# Fitting a minibinder to a nonpolar helix on a Digenea ADF-H domain

This site on a Digenea ADF-H domain-containing protein offers few partners for hydrogen bonds at its center, a helix that presents proline, methionine and leucine side chains. A binder has to cover that greasy surface largely by matching its shape, while also accommodating a positively charged lysine and arginine at the rim.

Target sequence: MSKPEVAAVSSEASETLQKFKFRKSKTHDVLILKIDRKSLLIEQENFVEDIPLDNLVDELPSHEPRYVLVIYRYEKELGRVVYPYCMVFSTPEGCPPMLKMLYTASLPSVVEKSGVGKVFELRDVEDFSEAWLREQLENER

Starting binder, a helical design of 75 residues: PEVLEMTKAEARDLFELTLNRFVRQHPLFEGLRPLFRRIFEGNINDPEFLRWFIRFEARDHGATVDEMRDFLRSR

Folding the sequences together gives this model.
């Protein structure tokens, strides 16, 4: 079995991901997805345009995992601005192990539907900051 | 810095109890039992994972770790 069936991204969330991915905003934007355990679908929980990234910690539960899609407005040297598109996979230690297993098993489906090239794992919600994200982006090629 | 309070065999029994309850609450996951077992077995040699799993799941079943261990041994 090369790809077992787990929670699927809903049609509505797939549409939201496409709109999110191709946004032309010049801001930090965040799309938060969760698994709805009653339907076994991955759904949008929250979308925040122009978020101060240090406030993202306030949008994340400490007792459940989340998939966090981020468009980061990153100002590089010489005034260049780029908009990396990545995922922060929040798996805090306060969450039930069974939920972590479910989210981890479903992660490939979200990566496929979202088209992100990089996933950064966040194991403590309080560790997240704009500086943390910038460090993750700078440590990858 | 406490050592694990259950053997791996006991932790597997706790996992099966937890998996059965989880699938009962979420019937759509019935077909995923082998996947959950494979993920659990892939983590069973990680002491930090096993400690977290044991403590969380005993509490979630309404028991202390000692109570859960005694129950599992009495089956």

In the starting design, all three binder helices contribute to a phenylalanine-rich face that packs around target P97, M98, M101 and L102. All structures here are predictions, and designs are ranked by a computational score, not by experiment. Each variant is made from the best design so far and compared with it. In the close-ups, the old side chain is gray, the new one orange and target residues blue.

## 1. F22V and E57R

The binder with F22V and E57R ranked far worse than the start. Binder F22, in helix 1, had packed on target M98 and L99, and binder E57, in helix 3, on target P97. The variant had no confident pose. Valine is probably too short to replace the ring, although the simultaneous charge reversal means neither edit can be blamed alone.

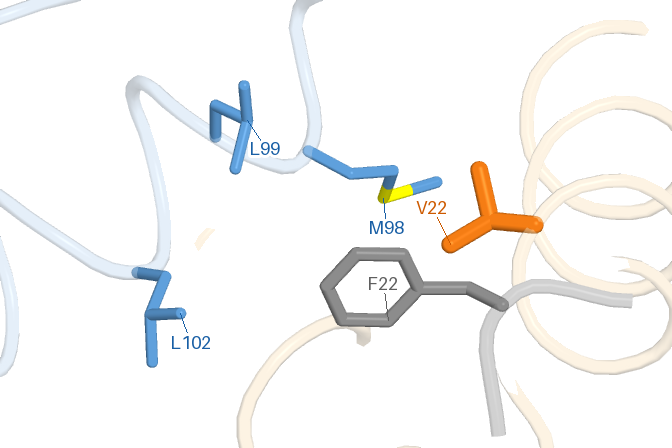
Binder F22V with target M98, L99 and L102. The close-ups each come from a single predicted structure, whose polar contacts are dashed; the text goes by what most predictions agree on, which may be fewer bonds.

## 2. F29Y and L35V

F29Y with L35V ranked better and became the running best. In helix 2, binder F29 had packed on target L40 and L102. Tyrosine kept the first contact and added a hydrogen bond to the backbone of target R37. Binder L35 had reached target P4, V6 and A105, whereas the shorter valine touched only V6. Elsewhere, binder I39 picked up target A105, and binder H26 left target R37. Either the hydrogen bond or the repacking could account for the rise.

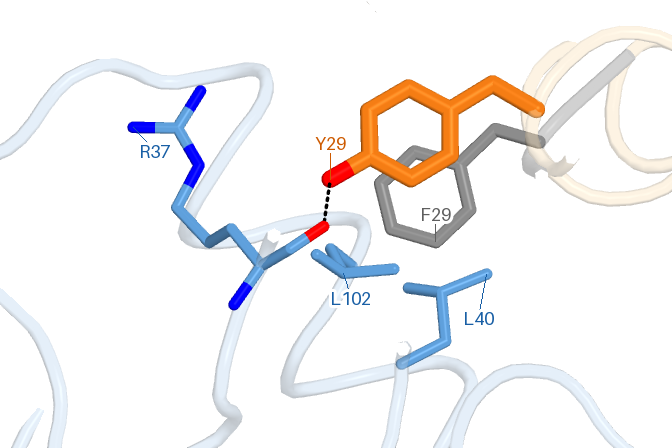
Binder F29Y with target R37, L40 and L102.

## 3. F56E

F56E ranked far better and became the running best. In helix 3, binder F56 had lain against target C95, P96 and P97. Glutamate still packed on P97 and also formed a salt bridge with target K100. It seems suited to this rim, since its methylene groups can rest on proline while its carboxylate meets the lysine.

The pose also shifted. Binder L19 gained target M98, and binder F22 gained packing on target P96 and L99. Binder Y29 lost its hydrogen bond and its contact with target L40, and binder L32 left target V6. The rise may therefore reflect a better seating of helix 1 as well as the charge pair.

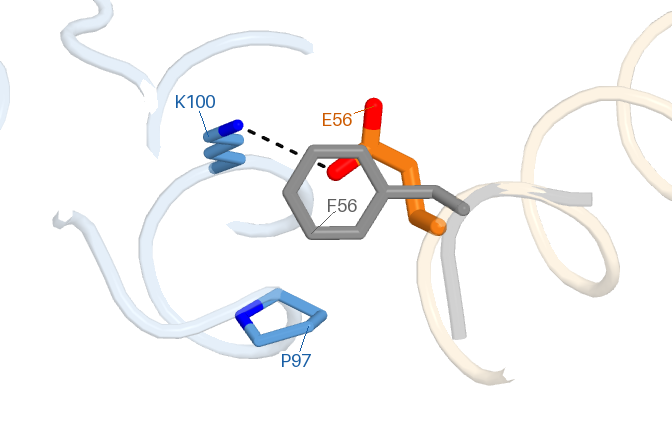
Binder F56E with target P97 and K100, the old binder laid onto the new pose.

## 4. H26M and E56W

H26M with E56W ranked worse. Binder W56 spread over target G94, C95, P96 and P97 but could not keep the salt bridge to target K100. Binder loop position 26 moved from target P96 to K38. As the pose shifted, binder Y29 regained its hydrogen bond and joined binder L28 on target L40, while binder F15 and L19 lost target M98 and binder F22 lost target P96. The added peripheral packing apparently did not make up for the lost charge pair and central contacts, though the two edits cannot be separated.

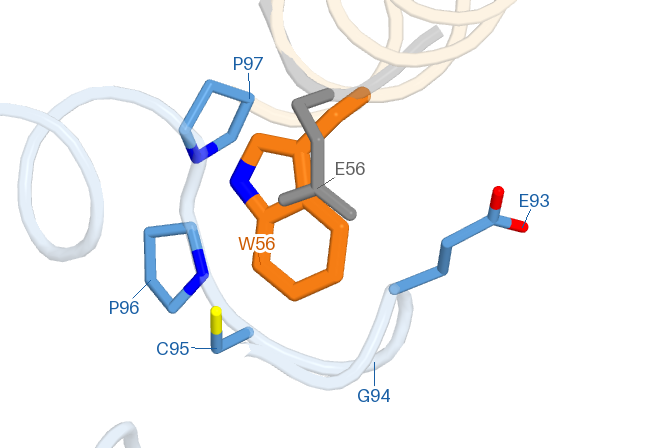
Binder E56W with target E93, G94, C95, P96 and P97, the old binder laid onto the new pose.

## 5. F22I

F22I ranked far worse. Isoleucine touched the same target residues as phenylalanine, P96, M98 and L99, but neighboring binder T18 and L19 both lost target M98. A side chain that branches next to the backbone cannot reproduce a flat ring, and it may seat helix 1 less well. Hydrophobicity alone appears insufficient here.

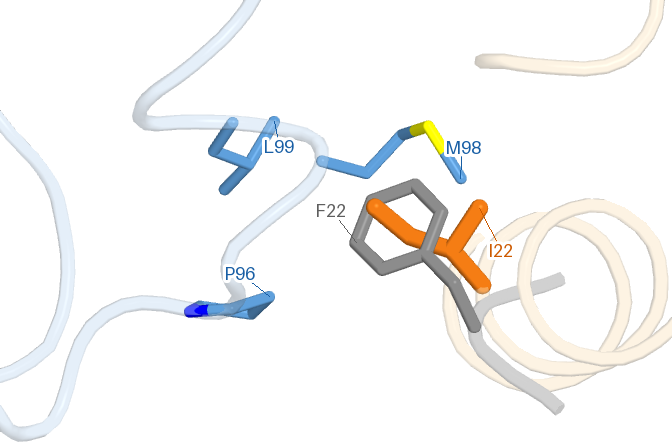
Binder F22I with target P96, M98 and L99.

## 6. F36R

F36R ranked far worse. Binder F36 had extended from helix 2 onto target M98, M101 and L102, the middle of the nonpolar patch, and with arginine there was no confident pose. The likely difficulty is burying a charged group among side chains that can neither neutralize it nor replace the water around it.

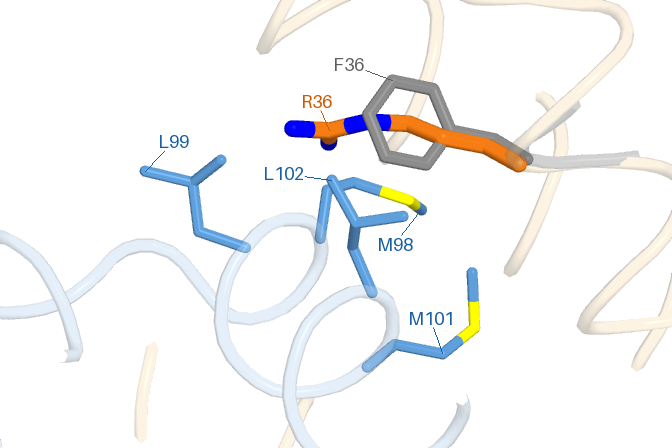
Binder F36R with target M98, L99, M101 and L102, the variant laid onto the earlier design's pose.

## 7. E57S

E57S ranked better and became the running best. Binder E57 had packed on target P97. Serine barely touched that proline, while binder T18 came into contact with it. A small, neutral residue may leave room for helix 1 to approach, or may avoid the cost of holding a carboxylate against a nonpolar ring.

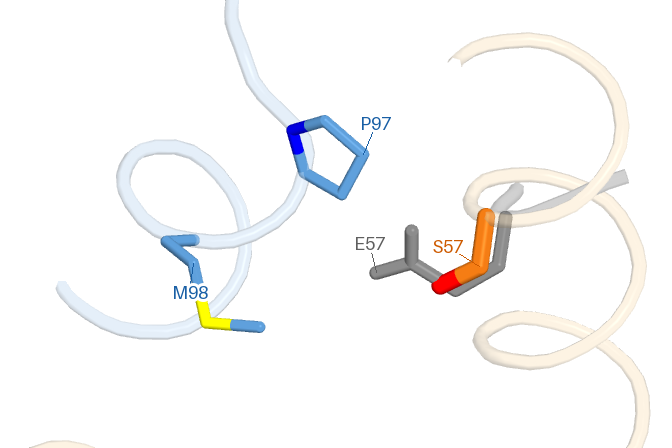
Binder E57S with target P97 and M98.

## 8. T18Y and F36L

T18Y with F36L ranked far worse. Binder T18 had packed on target P97 and M98, but the much larger tyrosine only grazed M98. Leucine at binder position 36 kept target M98 and M101 and fell short of L102. Binder F53 also lost target M101, and binder L28 lost a backbone hydrogen bond to target R37. A new salt bridge between binder R38 and target E5 did not rescue the ranking. Central packing thinned at both edited positions, so either or both could be responsible.

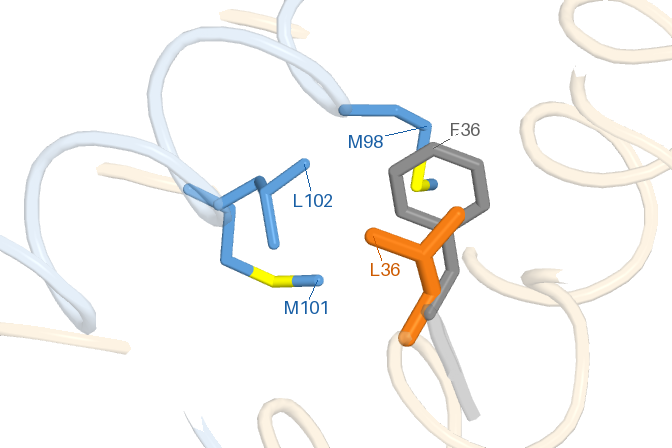
Binder F36L with target M98, M101 and L102.

## 9. D60S

D60S ranked about the same, leaving the best unchanged. Aspartate and serine at this helix 3 position both packed on target P97. The contact seems not to depend on charge, which fits a partner that has none.

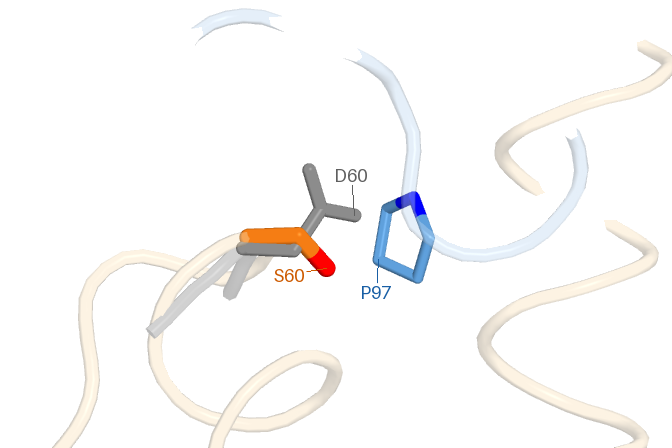
Binder D60S with target P97.

## 10. F22W and R59H

F22W with R59H ranked worse. Binder W22 retained the packing on target P96, M98 and L99, but binder T18 lost target P97 and the backbone of binder L28 lost its hydrogen bond to target R37. Binder R59 had donated a hydrogen bond to the backbone of target E93 while lying near the like charge of target K100, and histidine made no steady contact. The larger ring at position 22 may displace its neighbors, although this pair does not isolate that effect.

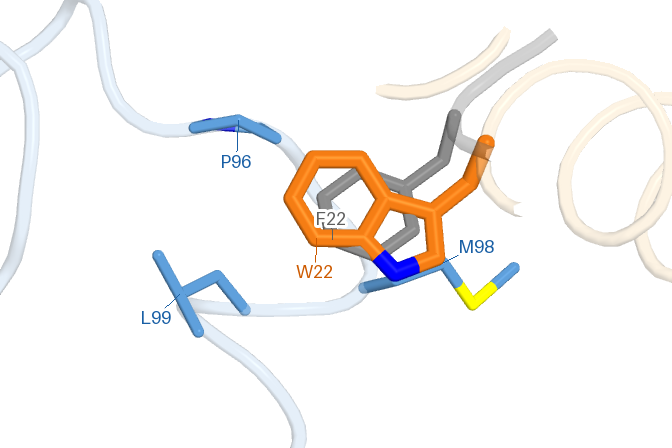
Binder F22W with target P96, M98 and L99.

## 11. R59A

R59A ranked about the same and did not replace the best. Alanine had no steady target contact, so the binder gave up its hydrogen bond to the backbone of target E93 and also removed a positive charge from beside target K100. These effects may cancel, or both may be slight at the edge of the interface.

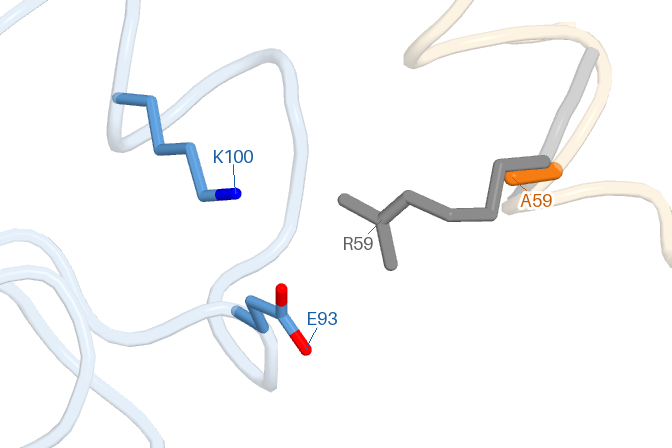
Binder R59A with target E93 and K100.

## 12. L28E and E56D

L28E with E56D ranked about the same, and the best was retained. Binder E28 packed on target R37 and kept the hydrogen bond to it, which uses the binder's backbone and so need not depend on leucine. Binder D56 preserved both the packing on target P97 and the salt bridge with target K100, and binder R59 no longer sat close to that lysine. In this pairing, the negative charge at position 56 seems more important than the side chain's exact length.

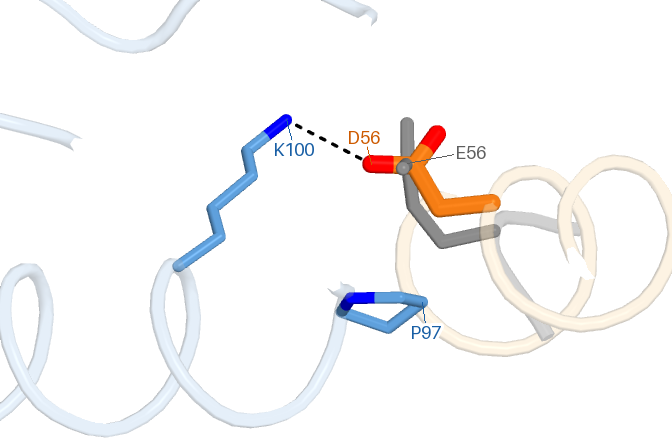
Binder E56D with target P97 and K100.

## 13. R38E and F53L

R38E with F53L ranked about the same, leaving the best in place. Binder R38 had no steady target contact, and glutamate only brushed target S2 and P4. Binder F53 had packed on target M98 and M101, whereas leucine barely reached M98. The contacts do not explain why this loss was tolerated, though other binder residues also cover both methionines.

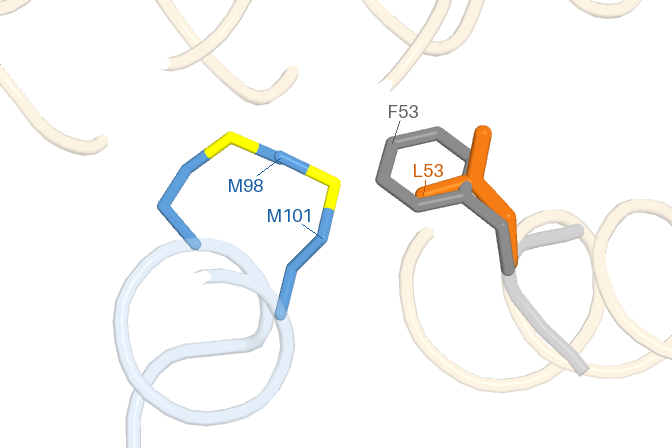
Binder F53L with target M98 and M101.

## 14. L28Q and I39W

L28Q with I39W ranked far worse. In helix 2, binder I39 had fitted among target V6, M101, L102 and A105, but tryptophan kept only M101 and A105. Binder Q28 barely touched target R37 and lacked the backbone hydrogen bond, while binder T18 lost target P97. Since position 28 accepted glutamate in trial 12, an oversized ring at position 39 is the more plausible cause, but it was not tested alone.

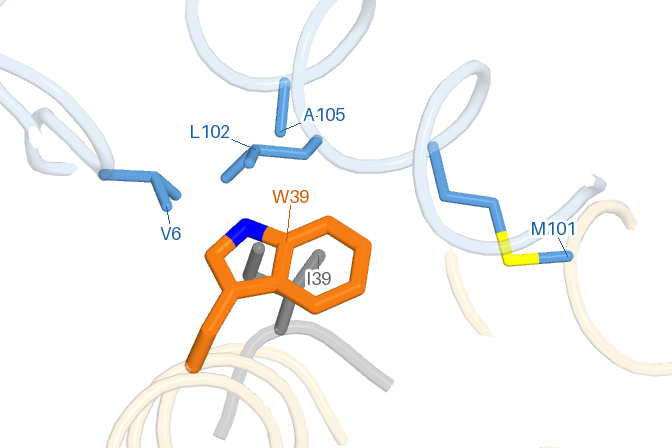
Binder I39W with target V6, M101, L102 and A105.

## 15. V35K

V35K ranked worse. In the running best, binder V35 packed on target L40. Lysine instead lay against target E5 and formed a hydrogen bond to the backbone of target V6, while binder I39 lost its contact with V6. A polar bond from a flexible side chain, made in competition with water, was probably a poor exchange for compact nonpolar packing.

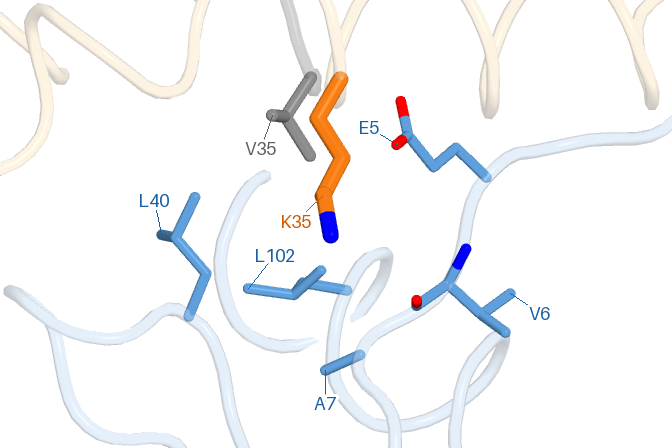
Binder V35K with target E5, V6, A7, L40 and L102.

## 16. R59D

R59D ranked about the same, so the best was unchanged. The hydrogen bond from binder R59 to the backbone of target E93 disappeared, along with the like charge near target K100. Aspartate could in principle pair with that lysine, but it made no steady target contact. As with alanine, the result suggests that position 59 contributes little overall.

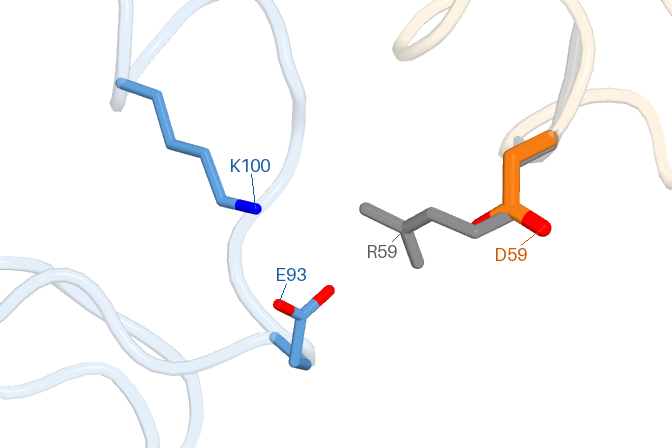
Binder R59D with target E93 and K100.

## 17. F22W

F22W alone ranked far worse. Tryptophan again kept target P96, M98 and L99, and binder W52 gained target P97. However, binder T18 lost target P97, binder V35 lost target L40, and binder L28 lost its backbone hydrogen bond to target R37. The extra bulk appears to disturb the fit well beyond position 22. This makes tryptophan the likely liability in trial 10, although the contacts do not clearly explain why that pair fell less far.

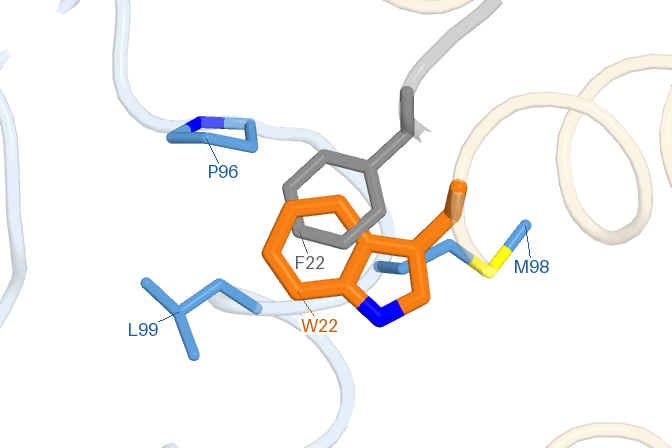
Binder F22W with target P96, M98 and L99.

## What this target wants from a binder

The overall best is the design from trial 7, which carries F29Y, L35V, F56E and E57S. It ranked far better than the start and has a confidently predicted interface.

Final binder sequence: PEVLEMTKAEARDLFELTLNRFVRQHPLYEGLRPVFRRIFEGNINDPEFLRWFIRESARDHGATVDEMRDFLRSR

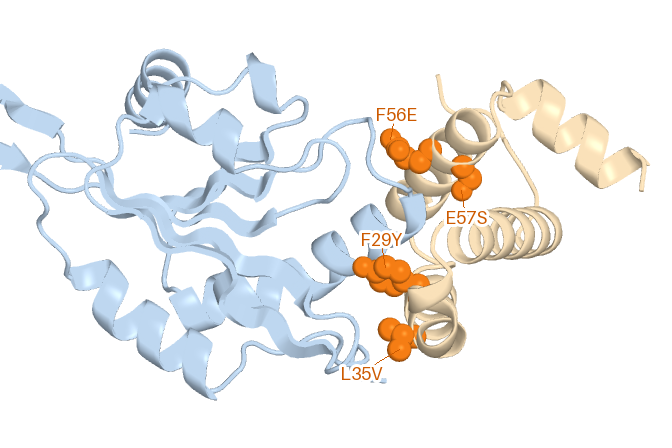
The whole final complex, with the target pale blue, the binder pale orange and side chains that differ from the start as orange spheres.

The predictions favor a closely fitted nonpolar face over the target helix. Binder F22 covers target P96, M98 and L99, binder F36 covers target M98, M101 and L102, and binder I39 extends the packing to target V6 and A105. Binder F15, T18, L19, F49, W52 and F53 complete the cover over the methionines. Phenylalanine is the favored residue at positions 22 and 36, where every variant carrying a replacement ranked lower, and compact aliphatic residues appear to suit positions 35 and 39.

At the rim, the predictions favor an acidic residue at binder position 56 to pair with target K100, and serine over glutamate at position 57 beside target P97. On the other side, binder L28, Y29 and L32 pack on target R37, and variants that lost the backbone hydrogen bond from position 28 ranked lower, always alongside other losses. Binder positions 59 and 60 tolerated the substitutions tried, as did 38 and 53 when changed together.

The changes to avoid are a charge in the nonpolar center, lysine at binder position 35, an aromatic ring in place of the acid at 56, and either a branched aliphatic residue or tryptophan at 22. Large rings at 18 and 39 are also suspect, though each was tested only in a pair. New contacts at the periphery did not raise the ranking when they came at the expense of the central packing.